Engineer: The binder covers a mostly β-strand surface of a copper(I)-binding protein from Paracoccaceae, along with neighbouring loops. The target sequence is: MKYVAAALMSLLPISAFAHDYAIDGLKVAHPIAKATTETARASAGYLSITNTGETSDRLVAVEADFPRVMVHDTVVEDGVASMVHMDSITLEPGQTVVFEPGGLHVMFMGLSDQMIEGQKIPGTLIFENAGRLDIEFNVENLDGDAHANH

The starting design, a 74-residue minibinder, is: DDEEEFLRVIAFFVYFFTVMRDFLTPRVARNLRRQFFREQRRFERRGATPEQRQQFAEARRHMERAERDLRRRQ

Predicted structure:
């Protein structure tokens, strides 16, 4: 009697990619949202987008079920902090664009409910050429304040 | 409108005092603190709602924690 243990081991690598998305030559990896305190009305989302195709594209919007959802860049100059709204993010062939703390982020505004670690937030990435890609942002703790709300 | 402006203002401070907390310098934190109280006062003069006052109070708690953590790094 031969075991099927090798078949079970092959499932683990697939689970590691469960949160990746693709449309045409665009790949979206690790969409996450920051867990919030109980009363917070805003949070940030992060992801990466790789263009594996031969033509450029642009991320022109992010949609989610909140009063305002915008893409911002983080700017700190001469001791002054600000956010810059990004009308679009260009994706050249072979380029990876990374959203991360201190850089590009999705800003979710007007939250009516706490974002709790483990929740999934539906969203849609709107690409100029590739079109609409439905994703889920996984809510994660990104700092110590998020732990205090559990 | 006033509600959209309020949401942007609160989101700005929440972002910098939570997500960006570990990247703040003393100069940036002092500037953010001055901006925070200026905005809070502006909304109070315009007749801040109970919800708006509550959200400024919550953002202030985030600011104070960020300032404590910054002092521990100094």
């Amino acid at each position: 009697m031969k075991y099927v243990a090798a078949a079970l081991m092959s499932l683990l690598p697939i689970s590691a990619f469960a949160h990746d998305y693709a449309i045409d030559g665009l790949k979206v990896a690790h969409p996450i949202a920051k867990a919030t305190t109980e009363t917070a009305r805003a949070s940030a989302g992060y992801l990466s987008i790789t263009n594996t195709g031969e033509t450029s594209d642009r991320l022109v919007a992010v949609e989610a079920d909140f009063p305002r959802v915008m893409v911002h860049d983080t700017v700190v100059e001469d001791g002054v902090a600000s956010m810059v709204h990004m009308d679009s993010i260009t994706l050249e062939p072979g380029q990876t664009v990374v959203f991360e703390p201190g850089g590009l982020h999705v800003m979710f505004m007007g939250l009516s409910d706490q974002m709790i670690e483990g929740q999934k937030i539906p969203g849609t990435l709107i690409f100029e050429n590739a079109g609409r890609l439905d994703i889920e942002f996984n809510v994660e703790n990104l700092d110590g304040d998020a732990h205090a709300n559990h | 409108d006033d509600e959209e402006e309020f949401l942007r203002v609160i989101a700005f401070f929440v972002y910098f005092f939570t997500v960006m907390r570990d990247f703040l310098t003393p100069r940036v934190a002092r500037n953010l603190r001055r901006q925070f109280f200026r905005e809070q006062r502006r909304f109070e003069r315009r007749g801040a709602t109970p919800e708006q006052r509550q959200q400024f109070a919550e953002a202030r708690r985030h600011m104070e924690r960020a300032e404590r953590d910054l002092r521990r790094r100094q």

How do they meet?

Analyst: Binder helix 1 lies across the strands, over target M83, H105 and M107. Helix 2 reaches target D78 through A81, and helix 3 meets the loop bearing T39 and R41. All structures and binding outcomes here are computer predictions, not measurements.

Engineer: With that design as the baseline, what does V19T do in helix 1?

Analyst: Computed binding is about the same, so the baseline stays. Valine rests against target K34 and P101, while threonine, similar in shape but more polar, keeps only P101.

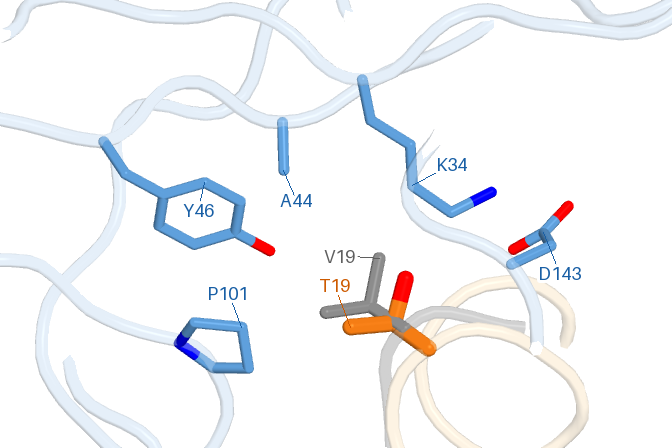
V19T near target K34, Y46 and P101, with the old side chain gray, the new one orange and target residues blue. Each close-up shows one of several predicted models, with close polar atoms joined by dashes; the text follows the consensus of the predictions, so the two can differ.

Engineer: How about R8E+V14W+Q55E, in helices 1 and 3?

Analyst: This outperforms in silico and becomes the baseline. Binder R8 only grazes target M109, whereas E8 lies against it and forms a salt bridge with R68. W14 spreads over target K34, A42, S43, A44 and M107, where valine barely reaches A42. E55 trades a hydrogen bond to the target's T39 backbone for a salt bridge with R41. Complementary charges and added burial could both help, but the trial doesn't separate them.

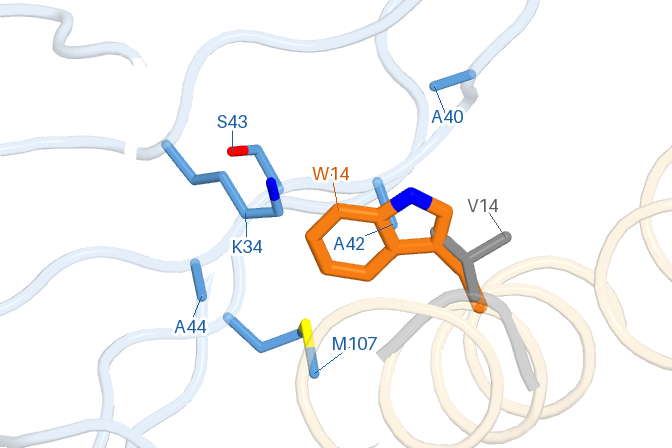
V14W with target K34, A42, S43, A44 and M107.

Engineer: And L7Y+Q54R+E55Q, in the same helices?

Analyst: The modelled interface deteriorates sharply, and the swaps are dropped. Tyrosine leaves leucine's spot on target G110 for R68 and M109, and binder E8 loses its packing on both, which suggests crowding. Neutral Q55 gives up the salt bridge to target R41. Position 54 makes no lasting contact either way.

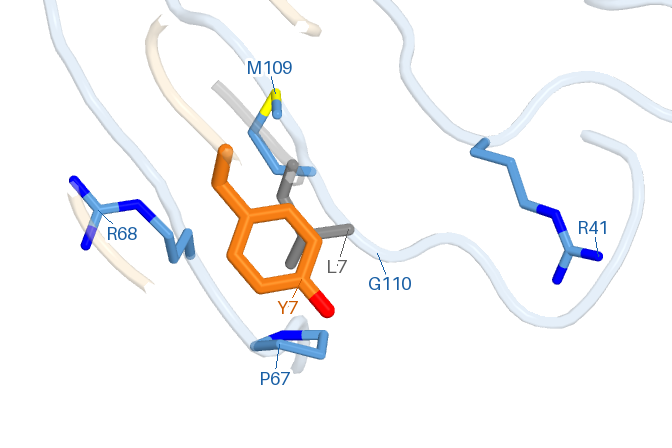
L7Y with target R68, M109 and G110.

Engineer: What happens with L7G+F16W in helix 1?

Analyst: Computed binding goes far down, so the baseline holds. Glycine, with no side chain and a poor fit to helices, loses target G110. F16 nestles against target T74, A81, S82 and M83, but the bulkier tryptophan exchanges S82 and M83 for V76. The binder shifts, and its E4 loses the salt bridge to target R68.

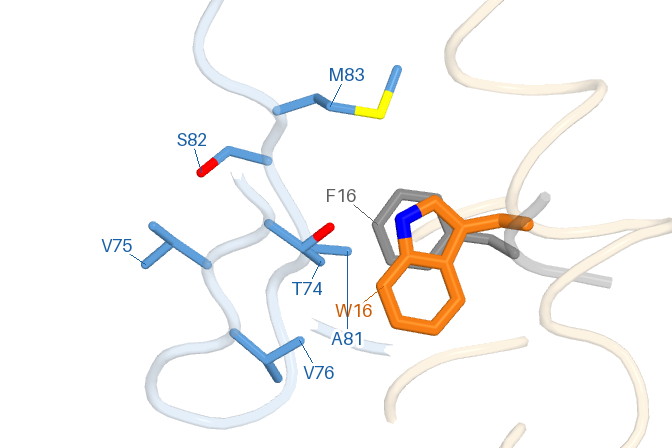
F16W with target T74, V76, A81, S82 and M83.

Engineer: What about L7F+A11P+Y15F, all in helix 1?

Analyst: It underperforms badly in silico and is set aside. Lacking a hydroxyl, F15 still covers target M83, H105 and M107 but loses the hydrogen bonds to T74 and the G102 backbone. P11 loses target M107, and proline may distort the helix. F7 leaves target G110 and only brushes R68. The binder moves, and any of these swaps could be responsible.

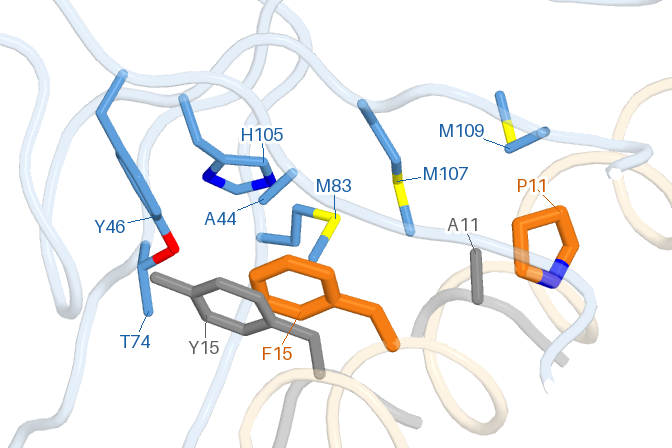
Y15F and A11P with target T74, M83, H105, M107 and M109.

Engineer: How does E3Q+F12E fare in that helix?

Analyst: The modelled interface holds level, and the baseline is unchanged. Position 3 has no stable contact before or after. F12 lies on target A81, S82 and M83, while glutamate retains just M83, so the ring seems dispensable here.

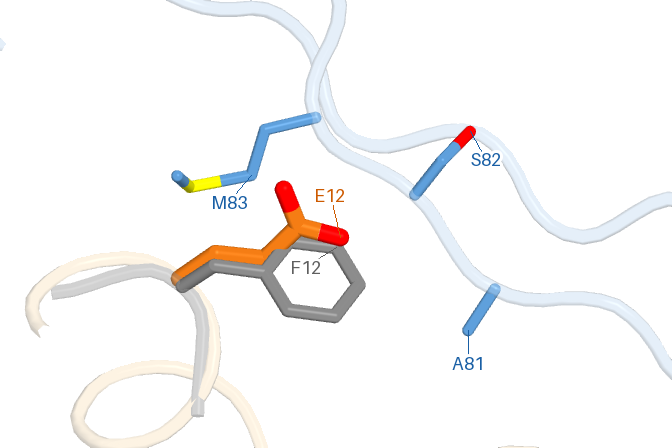
F12E with target A81, S82 and M83.

Engineer: And E8K+F16L, also in helix 1?

Analyst: Computed binding drops steeply, and the swaps are discarded. No reliable binding arrangement emerges, so the new contacts are unknown. Lysine puts a positive charge where glutamate pairs with target R68, and leucine removes the ring lying between target T74 and M83. Either might unseat the helix.

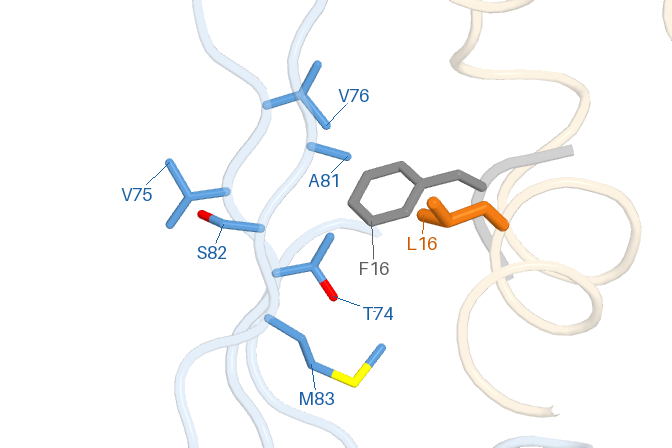
F16L with target T74, A81, S82 and M83.

Engineer: What comes of Q40R in helix 2 with R61S in helix 3?

Analyst: With Q40R+R61S the modelled interface improves, giving a new baseline. Neither position keeps a contact with the target, before or after, so the contacts don't explain the gain.

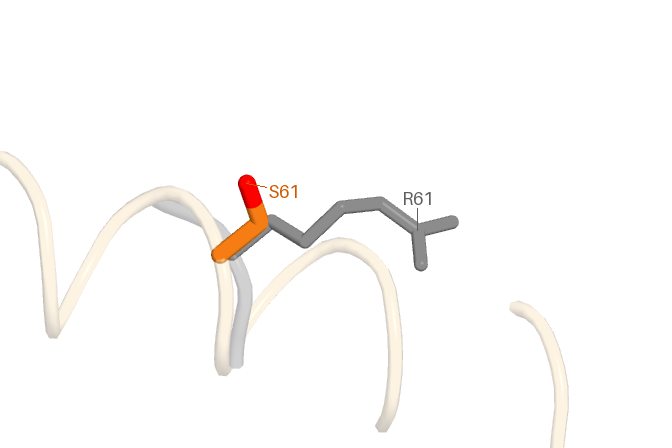
R61S, with no target residue close enough to draw.

Engineer: How about W14M+Y15H+E55W, in helices 1 and 3?

Analyst: That underperforms by a wide margin in silico and isn't kept. Methionine only skims target R41, A42 and M107, in place of tryptophan's broad coverage. The shorter H15 loses the hydrogen bonds to target T74 and G102. W55 lies against target R41 and M109, but the binder shifts and its E4 and E8 lose their packing on R68.

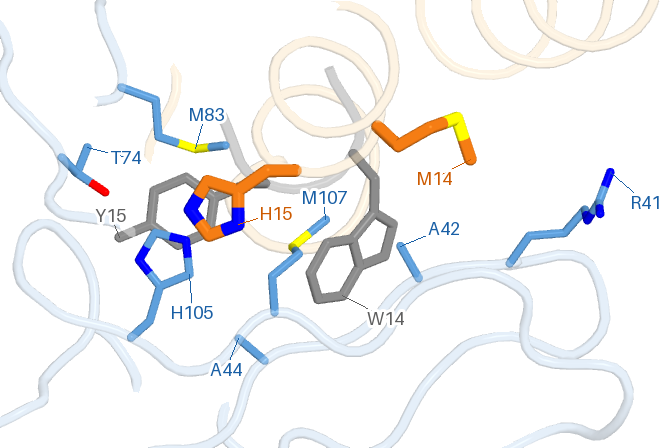
Y15H and W14M with target A42, T74, M83, H105 and M107.

Engineer: What does F23R do, in the loop after helix 1?

Analyst: Computed binding goes up, and R23 joins the baseline. Phenylalanine hardly reaches target A146, whereas arginine lies along P101 and hydrogen-bonds to its backbone. A long side chain with a donor at its tip probably suits that backbone carbonyl.

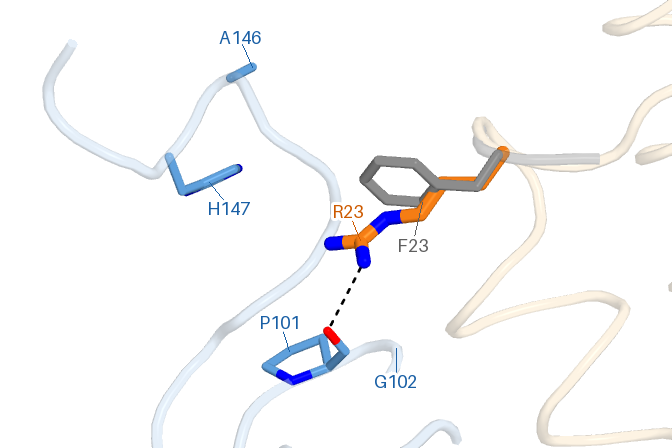
F23R with target P101, G102 and A146.

Engineer: And E4D+F16I+N31H, across helices 1 and 2?

Analyst: The modelled interface deteriorates greatly, so the baseline stands. D4 preserves the salt bridge to target R68, but branched I16 only grazes A81, vacating most of the phenylalanine's site. H31 replaces a hydrogen bond to the target's G79 backbone with packing on V80. Binder Y15 and R27 also lose their hydrogen bonds to target T74 and D78, respectively.

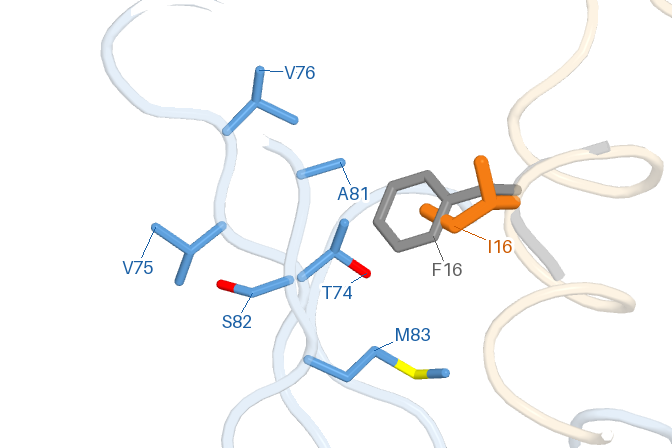
F16I with target T74, A81, S82 and M83.

Engineer: What about F12S+D22E+E58D, in helix 1, the loop and helix 3?

Analyst: It underperforms in silico and is left behind. S12 keeps only target M83, E22 comes near the like-charged target D145, and D58 loses the hydrogen bond to T39. Since glutamate at 12 is tolerated with similarly reduced contact, the missing ring alone seems an unlikely explanation. Charge repulsion may contribute.

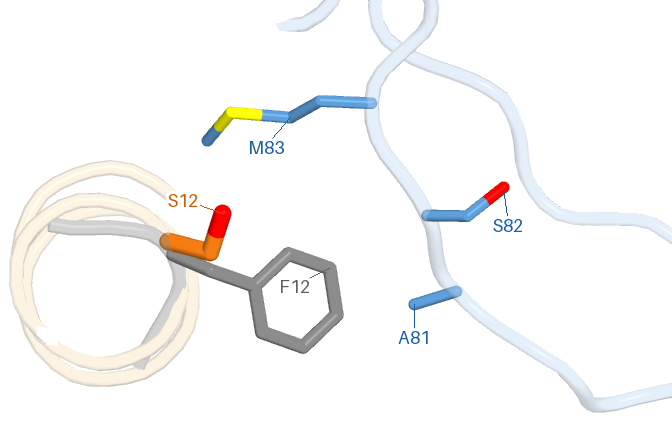
F12S with target A81, S82 and M83.

Engineer: What does E8D do alone in helix 1?

Analyst: Computed binding goes down, and E8 stays. Aspartate abandons target R68 and M109 to hydrogen-bond with H72 and H85. The binder shifts, also breaking its E4 salt bridge to R68. With the charge unchanged, glutamate's extra reach appears to matter.

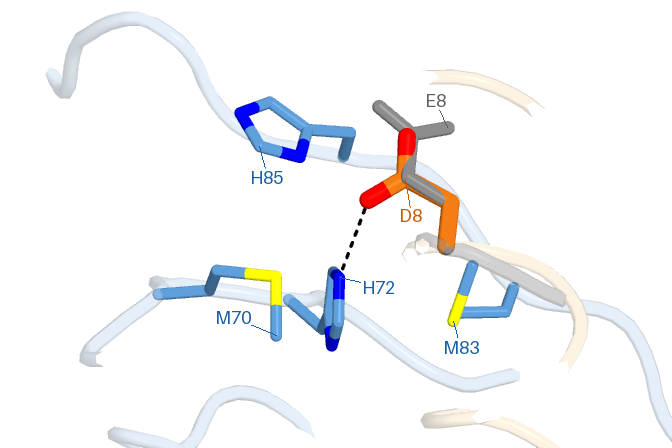
E8D with target M70, H72 and H85, the old binder laid onto the new pose.

Engineer: And L7F+E8N+E58T, in helices 1 and 3?

Analyst: This falls far below the baseline in silico and isn't adopted. Uncharged N8 loses the salt bridge to target R68 and just brushes M70, while F7 moves from G110 onto R68 and M109. T58 lets go of target T39, and binder W14 slips off target K34, S43 and A44.

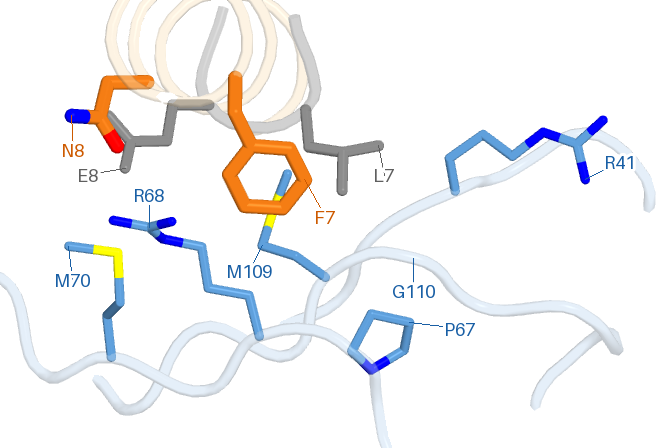
L7F and E8N with target R68, M70, M109 and G110.

Engineer: How does E4D+E58D fare in those helices?

Analyst: Computed binding is essentially unchanged, and the baseline remains. D4 still pairs with target R68, and D58 rests on T39 without the hydrogen bond. Both positions tolerate a shorter acid, which suggests these swaps aren't the main cause of the earlier losses involving them.

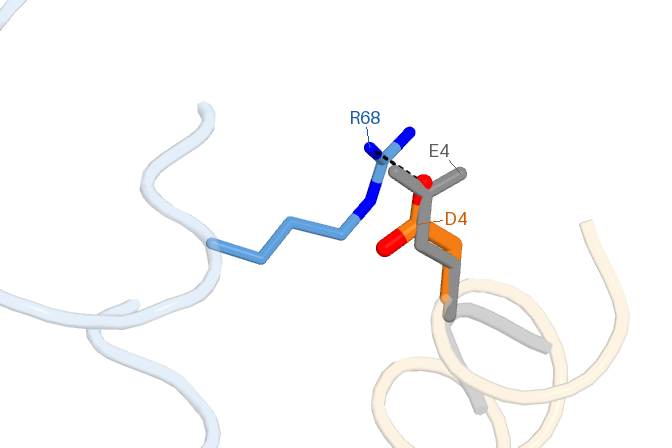
E4D with target R68.

Engineer: What does V19T do on the current baseline?

Analyst: Here the modelled interface deteriorates, so valine stays. Threonine now keeps target K34 and loses P101. Binder W14 also loses target A44 and M107, and binder M20 loses T74. The same swap is neutral in the starting design, so its cost seems to depend on its neighbours.

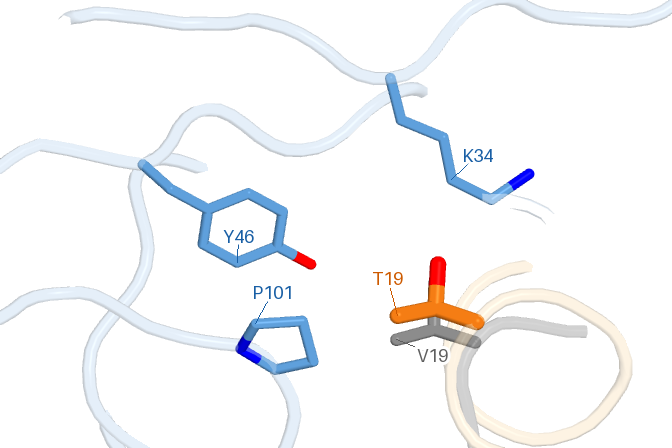
V19T with target K34, Y46 and P101.

Engineer: Which design comes out best overall?

Analyst: The one carrying R8E+V14W+F23R+Q40R+Q55E+R61S. It far outperforms the start in silico, with a confidently predicted interface. Its sequence is: DDEEEFLEVIAFFWYFFTVMRDRLTPRVARNLRRQFFRERRRFERRGATPEQRQEFAEARSHMERAERDLRRRQ

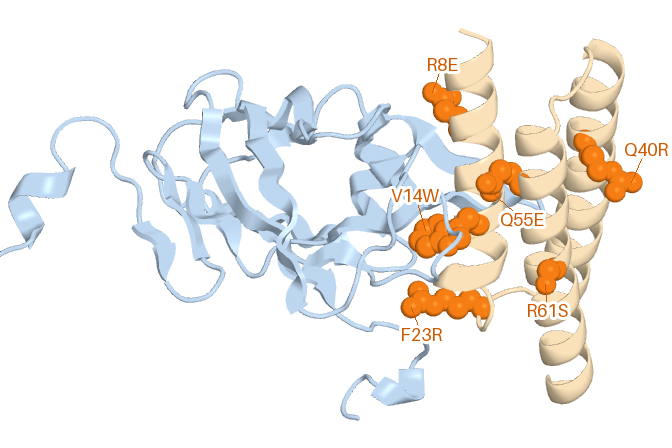
The final complex, with the target pale blue, the binder pale orange and side chains that differ from the start as orange spheres.

Engineer: So what does this target want from a binder?

Analyst: The predictions favor an aromatic core on helix 1: W14 over target A42 to A44, Y15 on M83, H105 and M107 with its hydroxyl bonded to T74, and F16 between T74 and M83. Nonpolar L7, A11 and V19 flank it. They also favor acids facing the target's arginines, with glutamate specifically at binder position 8 and either acid at 4 for R68, and E55 for R41. At the rim, binder R23, R27 and N31 donate hydrogen bonds to the target backbone. Positions 12 and 58 allow some variation.

The predictions argue against shortening E8 or threonine at 19 in this setting. They also disfavor designs that neutralize or reverse the charge at 8, replace W14, Y15 or F16, put a ring or glycine at 7, or place proline at 11, though that evidence comes from combined swaps.